Engineer: Here are the two chains, the target first and then the starting binder, a 63-residue minibinder.

Target, a UDP-glycosyltransferase domain-containing protein from Camellia sinensis: MYISFGSFFNLQLQEMEEIVRGLLESNRPFLWVLRVLPDGEKQEDKLSCKEKLEKQGLIVPWCSQVEVLSHPSVGRFVTHCGWNSTLESLVLGIPVLCLPQFTDQPTNAKLLEDEFETGVRAMENDEGIVEGDEIKRCIELVMGDGKIGEEIKKNSKKWKYLAKEAVKEGGSSHKNLRTFVDEIDDGF

Starting binder: DSLNFGGMSKEELLAFLIDLSEFSSAKAKEYRKKGDIEKFRMFIRFFAFVIEKQIEVIEELNQ

Modelled complex:
């Protein structure tokens, strides 16, 4: 499971601790990208459970996102749903757990869940925070063998296929070649 | 088609392709806001192409 929230947004410590709780309770391997802050401070050093997390997964300051998401061992993507990451998830055929923060991210998360059907949105509480129990629930939905997890997996493979066909559109010989671009456009 | 830059290492090429994918996605977002559907579609296709090239270079690096 790969976790990244984009390059210039820093989660509040309370939000990070809820993600930590959801990850630990899920007991699933992970790779989490936590960028070094502008003052040189490592974000993971603020976490109360850093040692437990490092027994379960890996925390790194940077990685190539496409390299990680294309790796056979990475089957799921936890993301803020920035535009670039949303497009990458569709092109690479990777199911998404959506944790939108601001800007166009809530709109992109809605598209992933409702229109593309390749993701699940985690719900905020009344204070605008996604709790660890909700994060665990979403992880189990996306990674589980239930109906929702199987549909998301199927739809993610469909989008990967459509993206590959769109790239090969040299002579417009394939019926579905334009669907990928049109469906992204129609989602607005 | 093939992105072949003589003299670049595979690591340098991957960094360039990453930058190019970010440029392409940003341009697609820009033209979508402007309502220019033709350029939006062009940059989405280019983005997908650059992702495939990144994968190819990554596979070569892992040899």
């Amino acid at each position: 499971m790969y976790i990244s929230f984009g390059s210039f947004f820093n989660l509040q410590l309370q939000e990070m601790e809820e993600i930590v709780r959801g990850l630990l309770e899920s007991n699933r391997p992970f790779l989490w990208v936590l960028r070094v802050l502008p003052d040189g401070e490592k974000q993971e050093d603020k976490l109360s459970c850093k040692e437990k997390l490092e027994k379960q997964g890996l925390i790194v300051p940077w990685c190539s996102q496409v390299e990680v998401l294309s790796h056979p061992s990475v089957g799921r993507f936890v993301t803020h749903c920035g535009w670039n990451s949303t497009l990458e998830s569709l092109v690479l055929g990777i199911p998404v757990l959506c944790l939108p923060q601001f800007t166009d991210q809530p709109t992109n998360a809605k598209l992933l869940e409702d229109e593309f059907e390749t993701g699940v949105r985690a719900m905020e509480n009344d204070e605008g925070i996604v709790e660890g129990d909700e994060i665990k629930r979403c992880i189990e939905l996306v990674m589980g063998d239930g109906k929702i997890g199987e549909e998301i997996k199927k739809n993610s493979k469909k989008w990967k296929y459509l993206a590959k066909e769109a790239v090969k559109e040299g002579g417009s010989s394939h019926k579905n070649l334009r669907t990928f671009v049109d469906e992204i456009d129609d989602g607005f | 088609d093939s992105l072949n830059f003589g003299g670049m290492s595979k690591e340098e090429l991957l960094a360039f392709l990453i930058d190019l994918s970010e440029f392409s996605s940003a341009k697609a977002k820009e033209y979508r806001k402007k309502g220019d559907i033709e350029k939006f579609r062009m940059f989405i296709r280019f983005f997908a192409f650059v992702i495939e090239k990144q994968i190819e270079v990554i596979e070569e690096l892992n040899q």

Which part of the target is in play?

Analyst: A largely greasy surface built mostly from helices. Trp83, Leu87, Leu90 and Val91 lie on one stretch, Trp159, Ala163 and Val167 on another, and Leu177, Phe180, Val181 and Ile184 on a third. Acidic residues such as Asp104, Glu115 and Glu183 sit among them. The binder has two helices, helix 1 and helix 2. All structures and outcomes here come from a prediction model, and no binding has been measured. The starting design has no reliably predicted placement on the target, so its contacts can't be read.

Engineer: Start with I51F/I58V, both on helix 2. One side chain grows into an aromatic ring, the other loses a carbon. What happens?

Analyst: The double mutant ranks lower than the starting design, which stays the current lead. Neither version is placed confidently, so no contact explains the drop, and the two mutations can't be separated.

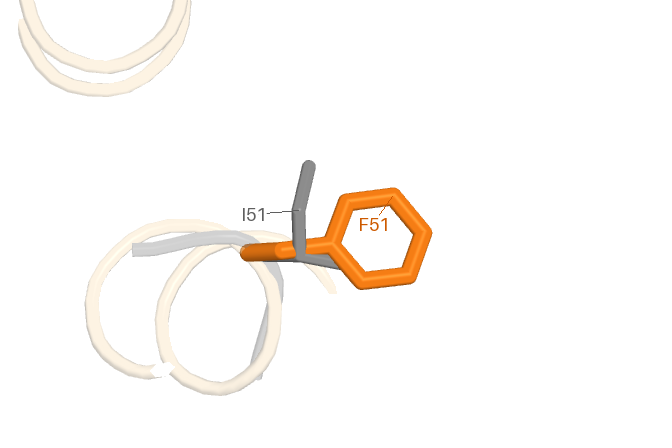
Close-up of I51F, old side chain gray and new one orange, with the old binder laid onto the new pose; target residues, blue in these views, are too far away to be drawn. The close-ups each come from a single predicted structure, whose polar contacts are dashed; some don't hold up in repeat predictions, and the text doesn't count them.

Engineer: Now helix 1. K29R swaps one positively charged side chain for another. Does it matter?

Analyst: Predicted binding is essentially unchanged, and the current lead stays as it was. Arginine keeps lysine's charge, which may be why so little changes, but the placement remains too uncertain to show what either side chain touches.

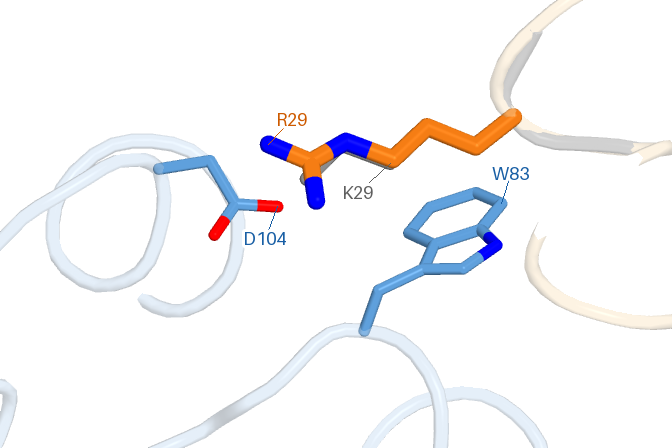
Close-up of K29R, with the old binder laid onto the new pose and the target's Trp83 and Asp104 drawn.

Engineer: Take the same K29R and add a second helix 1 mutation that removes a negative charge: E22N/K29R.

Analyst: This pair is predicted to impair binding, so it is not carried forward. K29R alone made almost no difference, which points towards E22N as the costly part, though the two could also act together. Without a trustworthy pose, what Glu22 does remains unknown.

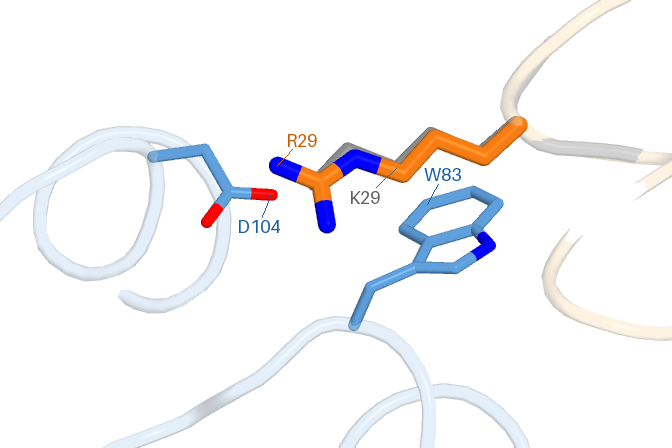
Close-up of K29R in the E22N/K29R mutant, with the old binder laid onto the new pose and the target's Trp83 and Asp104 drawn.

Engineer: On helix 2, I44V trims a greasy side chain and E52T replaces an acid with a small polar residue. How does I44V/E52T fare?

Analyst: It ranks lower, and the current lead stands. Valine is smaller than isoleucine, so position 44 may have lost useful greasy bulk. That is only an inference, since E52T changed too and neither model gives dependable contacts.

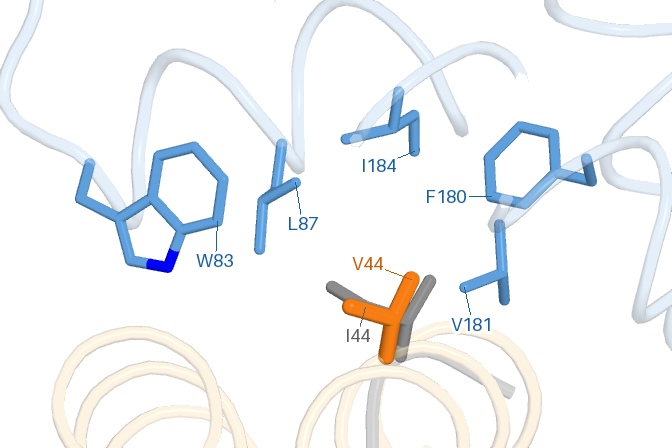
Close-up of I44V, with the target's Trp83, Leu87, Phe180, Val181 and Ile184 drawn.

Engineer: R41A/R45W removes two positive charges from helix 2 and puts a large aromatic ring at position 45. And the outcome?

Analyst: Predicted binding is about the same, so neither mutation is kept. The placement is still unclear, and the contacts can't say whether both changes are neutral or one offsets the other.

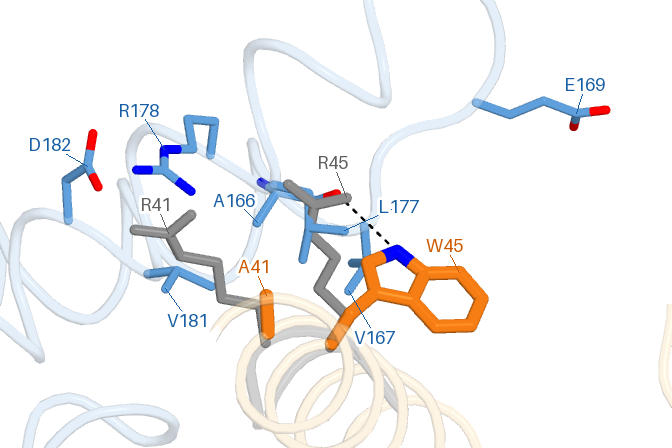
Close-up of R45W and R41A, with the target's Ala166, Val167, Glu169, Leu177, Arg178, Val181 and Asp182 drawn.

Engineer: F47N/Q54Y moves an aromatic ring, in effect, from position 47 to position 54 of helix 2. Does the trade pay?

Analyst: It leaves predicted binding roughly level, and the current lead is retained. In the mutant's model, Asn47 lies against the target's Phe180 and Tyr54 against its Leu177. The old contacts can't be read, so there is no telling whether these are gains.

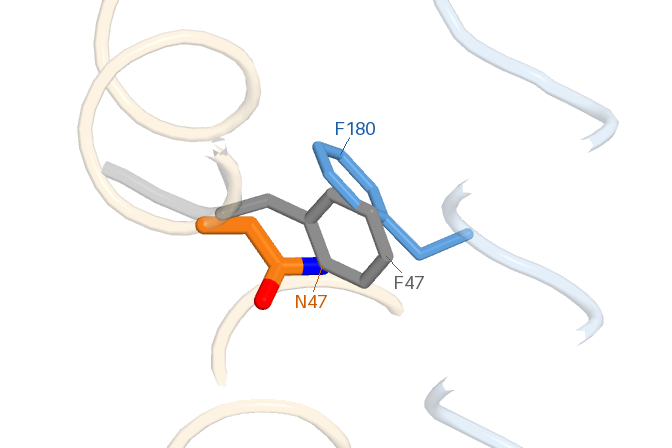
Close-up of F47N, with the old binder laid onto the new pose and the target's Phe180 drawn.

Engineer: S25M/F40L puts a longer, greasy side chain on helix 1 and takes an aromatic ring off helix 2.

Analyst: The mutant is predicted to diminish binding, and the current lead stays. Loss of the ring at position 40 or the added bulk at position 25 could be responsible. The model resolves no contacts that would decide between them.

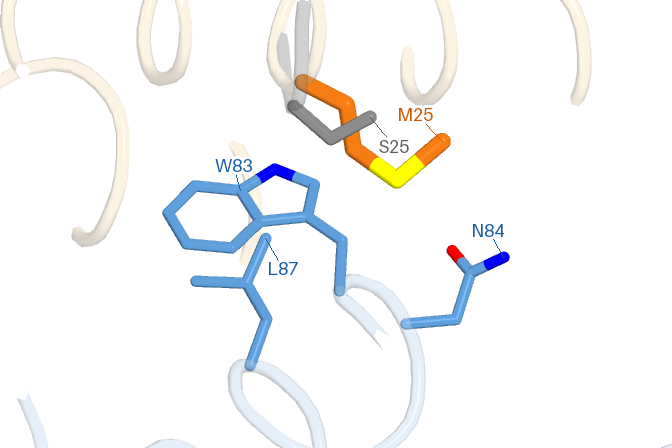
Close-up of S25M, with the old binder laid onto the new pose and the target's Trp83, Asn84 and Leu87 drawn.

Engineer: F47N returns, this time with a helix 1 mutation that swaps a small side chain for a longer polar one: A15Q/F47N.

Analyst: Once more, predicted binding is nearly unchanged, and nothing is carried forward. F47N has now been neutral in two different pairs. Both tests rest on a binder whose position is uncertain, so they say little about what Phe47 does in a settled interface.

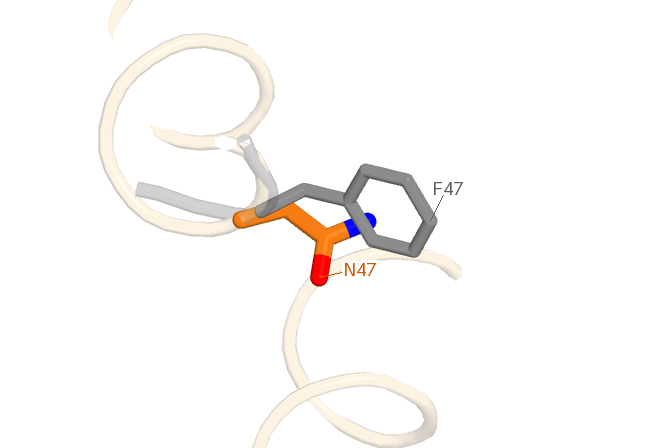
Close-up of F47N in the A15Q/F47N mutant, with the old binder laid onto the new pose and no target residue close enough to be drawn.

Engineer: S25A/R45A cuts two side chains down to alanine, one on each helix. What does that do?

Analyst: Predicted binding is improved, and S25A/R45A becomes the current lead. In the new model, the backbone of residue 25 hydrogen-bonds to the target's Trp83, and Ala45 rests on its Leu177. Small, uncharged side chains may suit these two places, but the contributions can't be split.

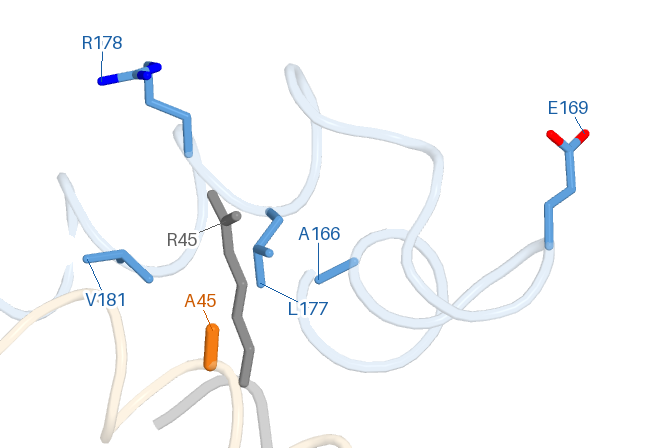
Close-up of R45A, with the target's Ala166, Glu169, Leu177, Arg178 and Val181 drawn.

Engineer: Back to position 44 of helix 2, now going larger: I44F, on its own.

Analyst: It is predicted to boost binding by a large margin and becomes the current lead. Ile44 had been touching the target's Leu87, Phe180, Val181 and Ile184. Phe44 keeps Leu87 and reaches Leu90, Val91, Trp159 and Ala163 as the binder shifts on the surface. A broad aromatic ring plausibly fills this greasy region better. The shift also lets the binder's Phe23 and Lys27 meet Glu183, while Arg32 and Phe40 give up contacts with Phe188.

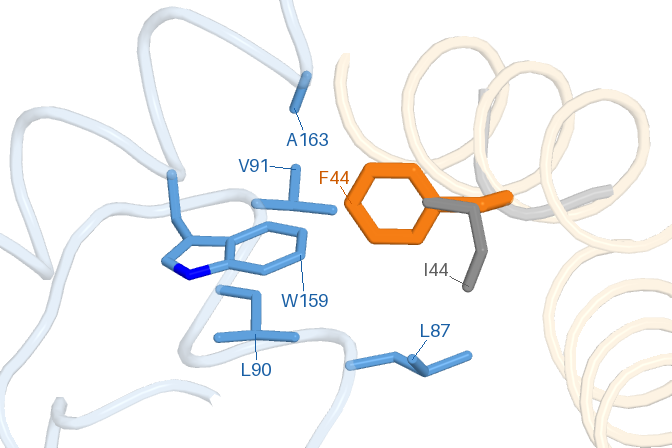
Close-up of I44F, with the old binder laid onto the new pose and the target's Leu87, Leu90, Val91, Trp159 and Ala163 drawn.

Engineer: With Phe44 in place, F46L/E52A trims two more helix 2 side chains. Is either one needed?

Analyst: Predicted binding is about level with the current lead, which is kept. Leu46 still covers the target's Phe180, as Phe46 did. Glu52 had only a marginal touch on Lys164 and Val167, and Ala52 has no lasting contact. Leucine is also greasy, which may explain why so little is lost.

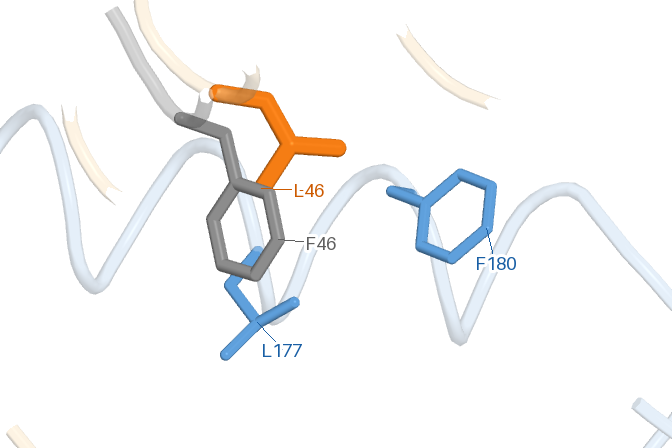
Close-up of F46L, with the target's Leu177 and Phe180 drawn.

Engineer: F44D tests position 44 the hard way, with an acid in place of the ring.

Analyst: This mutant ranks lower, so Phe44 stays. All five of the ring's target contacts vanish, Asp44 finds no stable partner, and the binder takes up a different pose. A small charged side chain is probably a poor match for the greasy surface around Leu87, Val91 and Trp159.

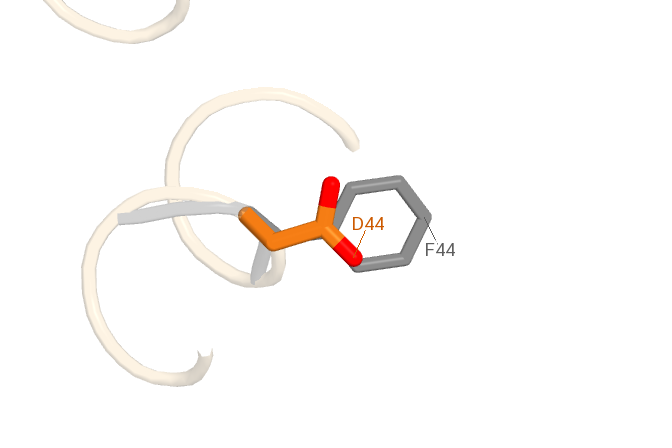
Close-up of F44D, with the old binder laid onto the new pose and no target residue close enough to be drawn.

Engineer: K29Q/R32H replaces two basic side chains on helix 1, one with a neutral polar residue and one with histidine.

Analyst: Together they are predicted to improve binding, and both join the current lead. Lys29 lay against the target's Trp83 and paired with Asp104 through opposite charges. Gln29 keeps Trp83 and holds Asp104 by a hydrogen bond. At position 32, contact with Leu111 survives and His32 adds a hydrogen bond to Glu115. That extra polar contact may help, but the gain belongs to the pair.

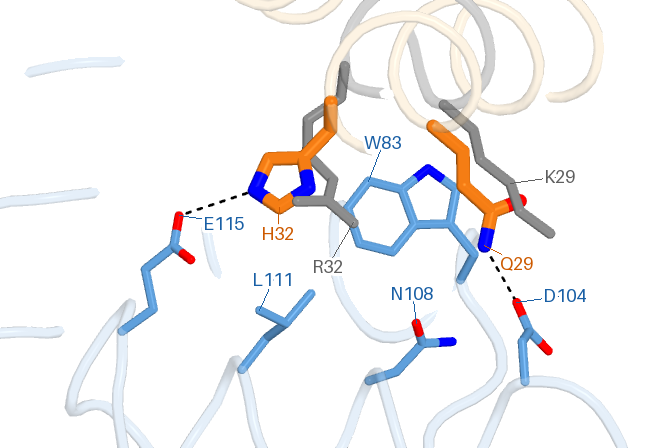
Close-up of K29Q and R32H, with the target's Trp83, Asp104, Asn108, Leu111 and Glu115 drawn.

Engineer: F49Y/E52A adds a hydroxyl to one helix 2 ring and removes the acid at 52 again.

Analyst: Predicted binding is practically unchanged, so the current lead keeps Phe49 and Glu52. Tyr49 still sits on the target's Val167 and Ser173 and also touches Leu177, while Ala52 loses Glu52's contact with Val167. Both residues at 49 are aromatic, which likely explains the tolerance.

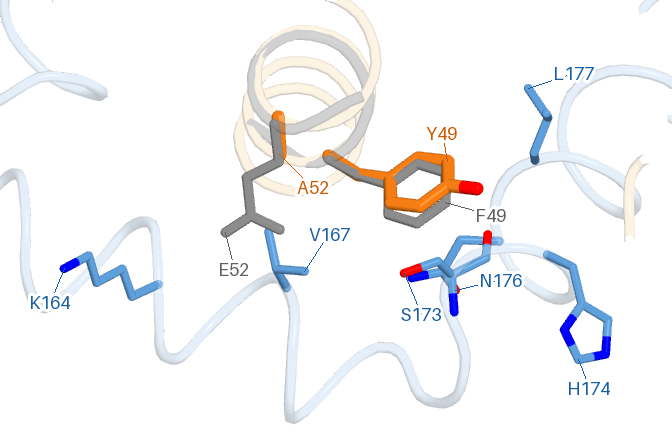
Close-up of F49Y and E52A, with the target's Lys164, Val167, Ser173, His174, Asn176 and Leu177 drawn.

Engineer: H32R/A48I restores arginine on helix 1 and enlarges a small helix 2 side chain. What follows?

Analyst: The pair ranks far lower, and neither mutation is kept. Arg32 drops the contacts with the target's Leu111 and Glu115 and turns to Phe188. Ile48 touches more than Ala48 did, adding Ala163, Val167 and Phe180 to Val91, yet the whole binder shifts and Leu3, Leu20 and Phe23 each lose a contact. The added bulk at 48 may force that shift, though H32R could share the blame.

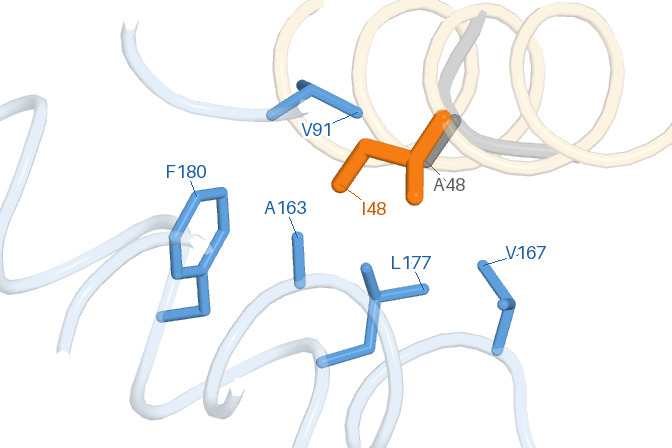
Close-up of A48I, with the old binder laid onto the new pose and the target's Val91, Ala163, Val167, Leu177 and Phe180 drawn.

Engineer: L20F/F46Y puts a ring on helix 1 and a hydroxyl on the ring at position 46.

Analyst: Predicted binding barely moves, and the current lead is unaltered. Phe20 covers the target's Phe180 just as Leu20 did. Tyr46 keeps Asn176 and gains Leu177 but leaves Phe180. One greasy side chain replacing another at position 20 may account for part of this neutrality.

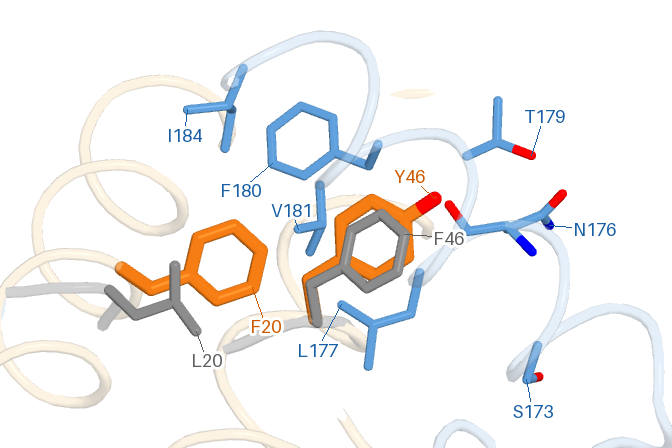
Close-up of F46Y and L20F, with the target's Ser173, Asn176, Leu177, Thr179, Phe180, Val181 and Ile184 drawn.

Engineer: F46K replaces that same ring with a long, positively charged side chain. Alone, what does it do?

Analyst: It is predicted to improve binding and becomes the current lead. Lys46 retains the contact with the target's Phe180 and gives up Asn176. Elsewhere, the binder's Phe5 now meets Leu177 and Arg178, and Phe16 meets Val181, while Phe23 and Phe43 each lose a contact. No new charge pairing appears, so the contacts don't clearly show why lysine does better here.

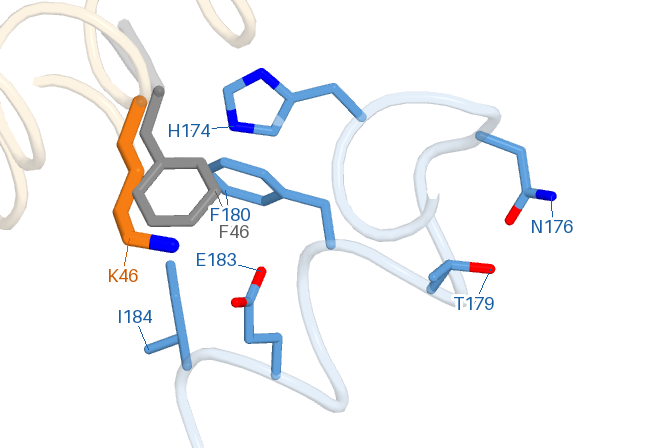
Close-up of F46K, with the target's His174, Asn176, Thr179, Phe180, Glu183 and Ile184 drawn.

Engineer: L17M/Q29E changes two helix 1 side chains: one greasy residue for another, and a neutral one for an acid.

Analyst: It ranks lower, and the current lead holds. Glu29 still lies on the target's Trp83, but its negative charge now sits close to that of Asp104, where Gln29 had a hydrogen bond. Met17 keeps only a faint touch on Leu177. Repulsion between the two acids is a likely cost, though L17M may add to it.

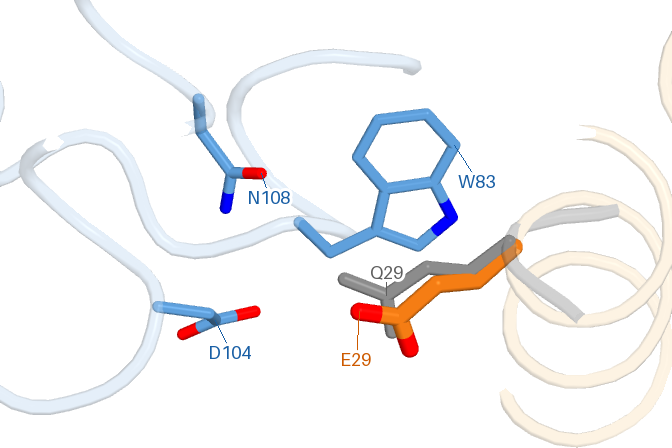
Close-up of Q29E, with the target's Trp83, Asp104 and Asn108 drawn.

Engineer: Which design comes out on top, and what does it carry?

Analyst: The F46K mutant, with S25A, R45A, I44F, K29Q and R32H beneath it. It ranks far higher than the starting design, and its predicted placement is now confident.

Final binder: DSLNFGGMSKEELLAFLIDLSEFSAAKAQEYHKKGDIEKFRMFFAKFAFVIEKQIEVIEELNQ

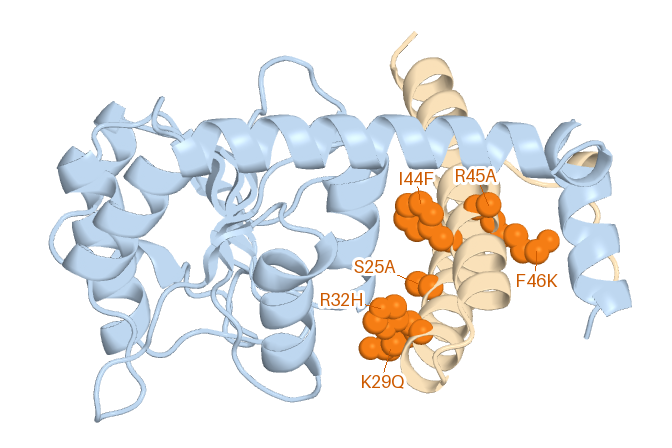
The whole final complex, target pale blue and binder pale orange, with the side chains that differ from the start shown as orange spheres.

Engineer: So what does this target want from a binder?

Analyst: Above all, the predictions favor a large aromatic side chain at position 44, set among the target's Leu87, Leu90, Val91, Trp159 and Ala163. Phenylalanine gave a large predicted gain over isoleucine and aspartate undid much of the benefit; valine also fared worse, but alongside E52T.

Around it, helix 2 supplies a greasy face. Phe47 meets Leu87 and Val91, Ile51 and Ile55 reach Val66, and Phe49 covers Val167, Leu177 and Phe180. Tyrosine at 49 looks tolerable. The neutral results for F47N predate a confident pose, so they don't show that Phe47 is dispensable. Position 48, against Val91, seems best left small, with the caution that A48I was tried only beside H32R.

On helix 1, Leu17 and Leu20 add greasy contacts with Leu177 and Phe180. Position 29 favors a neutral polar side chain that can rest on Trp83 and hydrogen-bond to Asp104, and an acid there is best avoided. Histidine at 32 fits beside Leu111 and Glu115. Each of those lessons comes from paired mutations, as does the preference for alanine at 25 and 45.

Position 46 is more forgiving: leucine and tyrosine, each tested in a pair, were neutral, while lysine alone was better. Position 52 appears to matter little, since E52A was neutral in both pairs that carried it. In short, the predictions favor broad greasy contact through helix 2, polar partners for the acids beside helix 1, and no negative charge at position 44 or 29.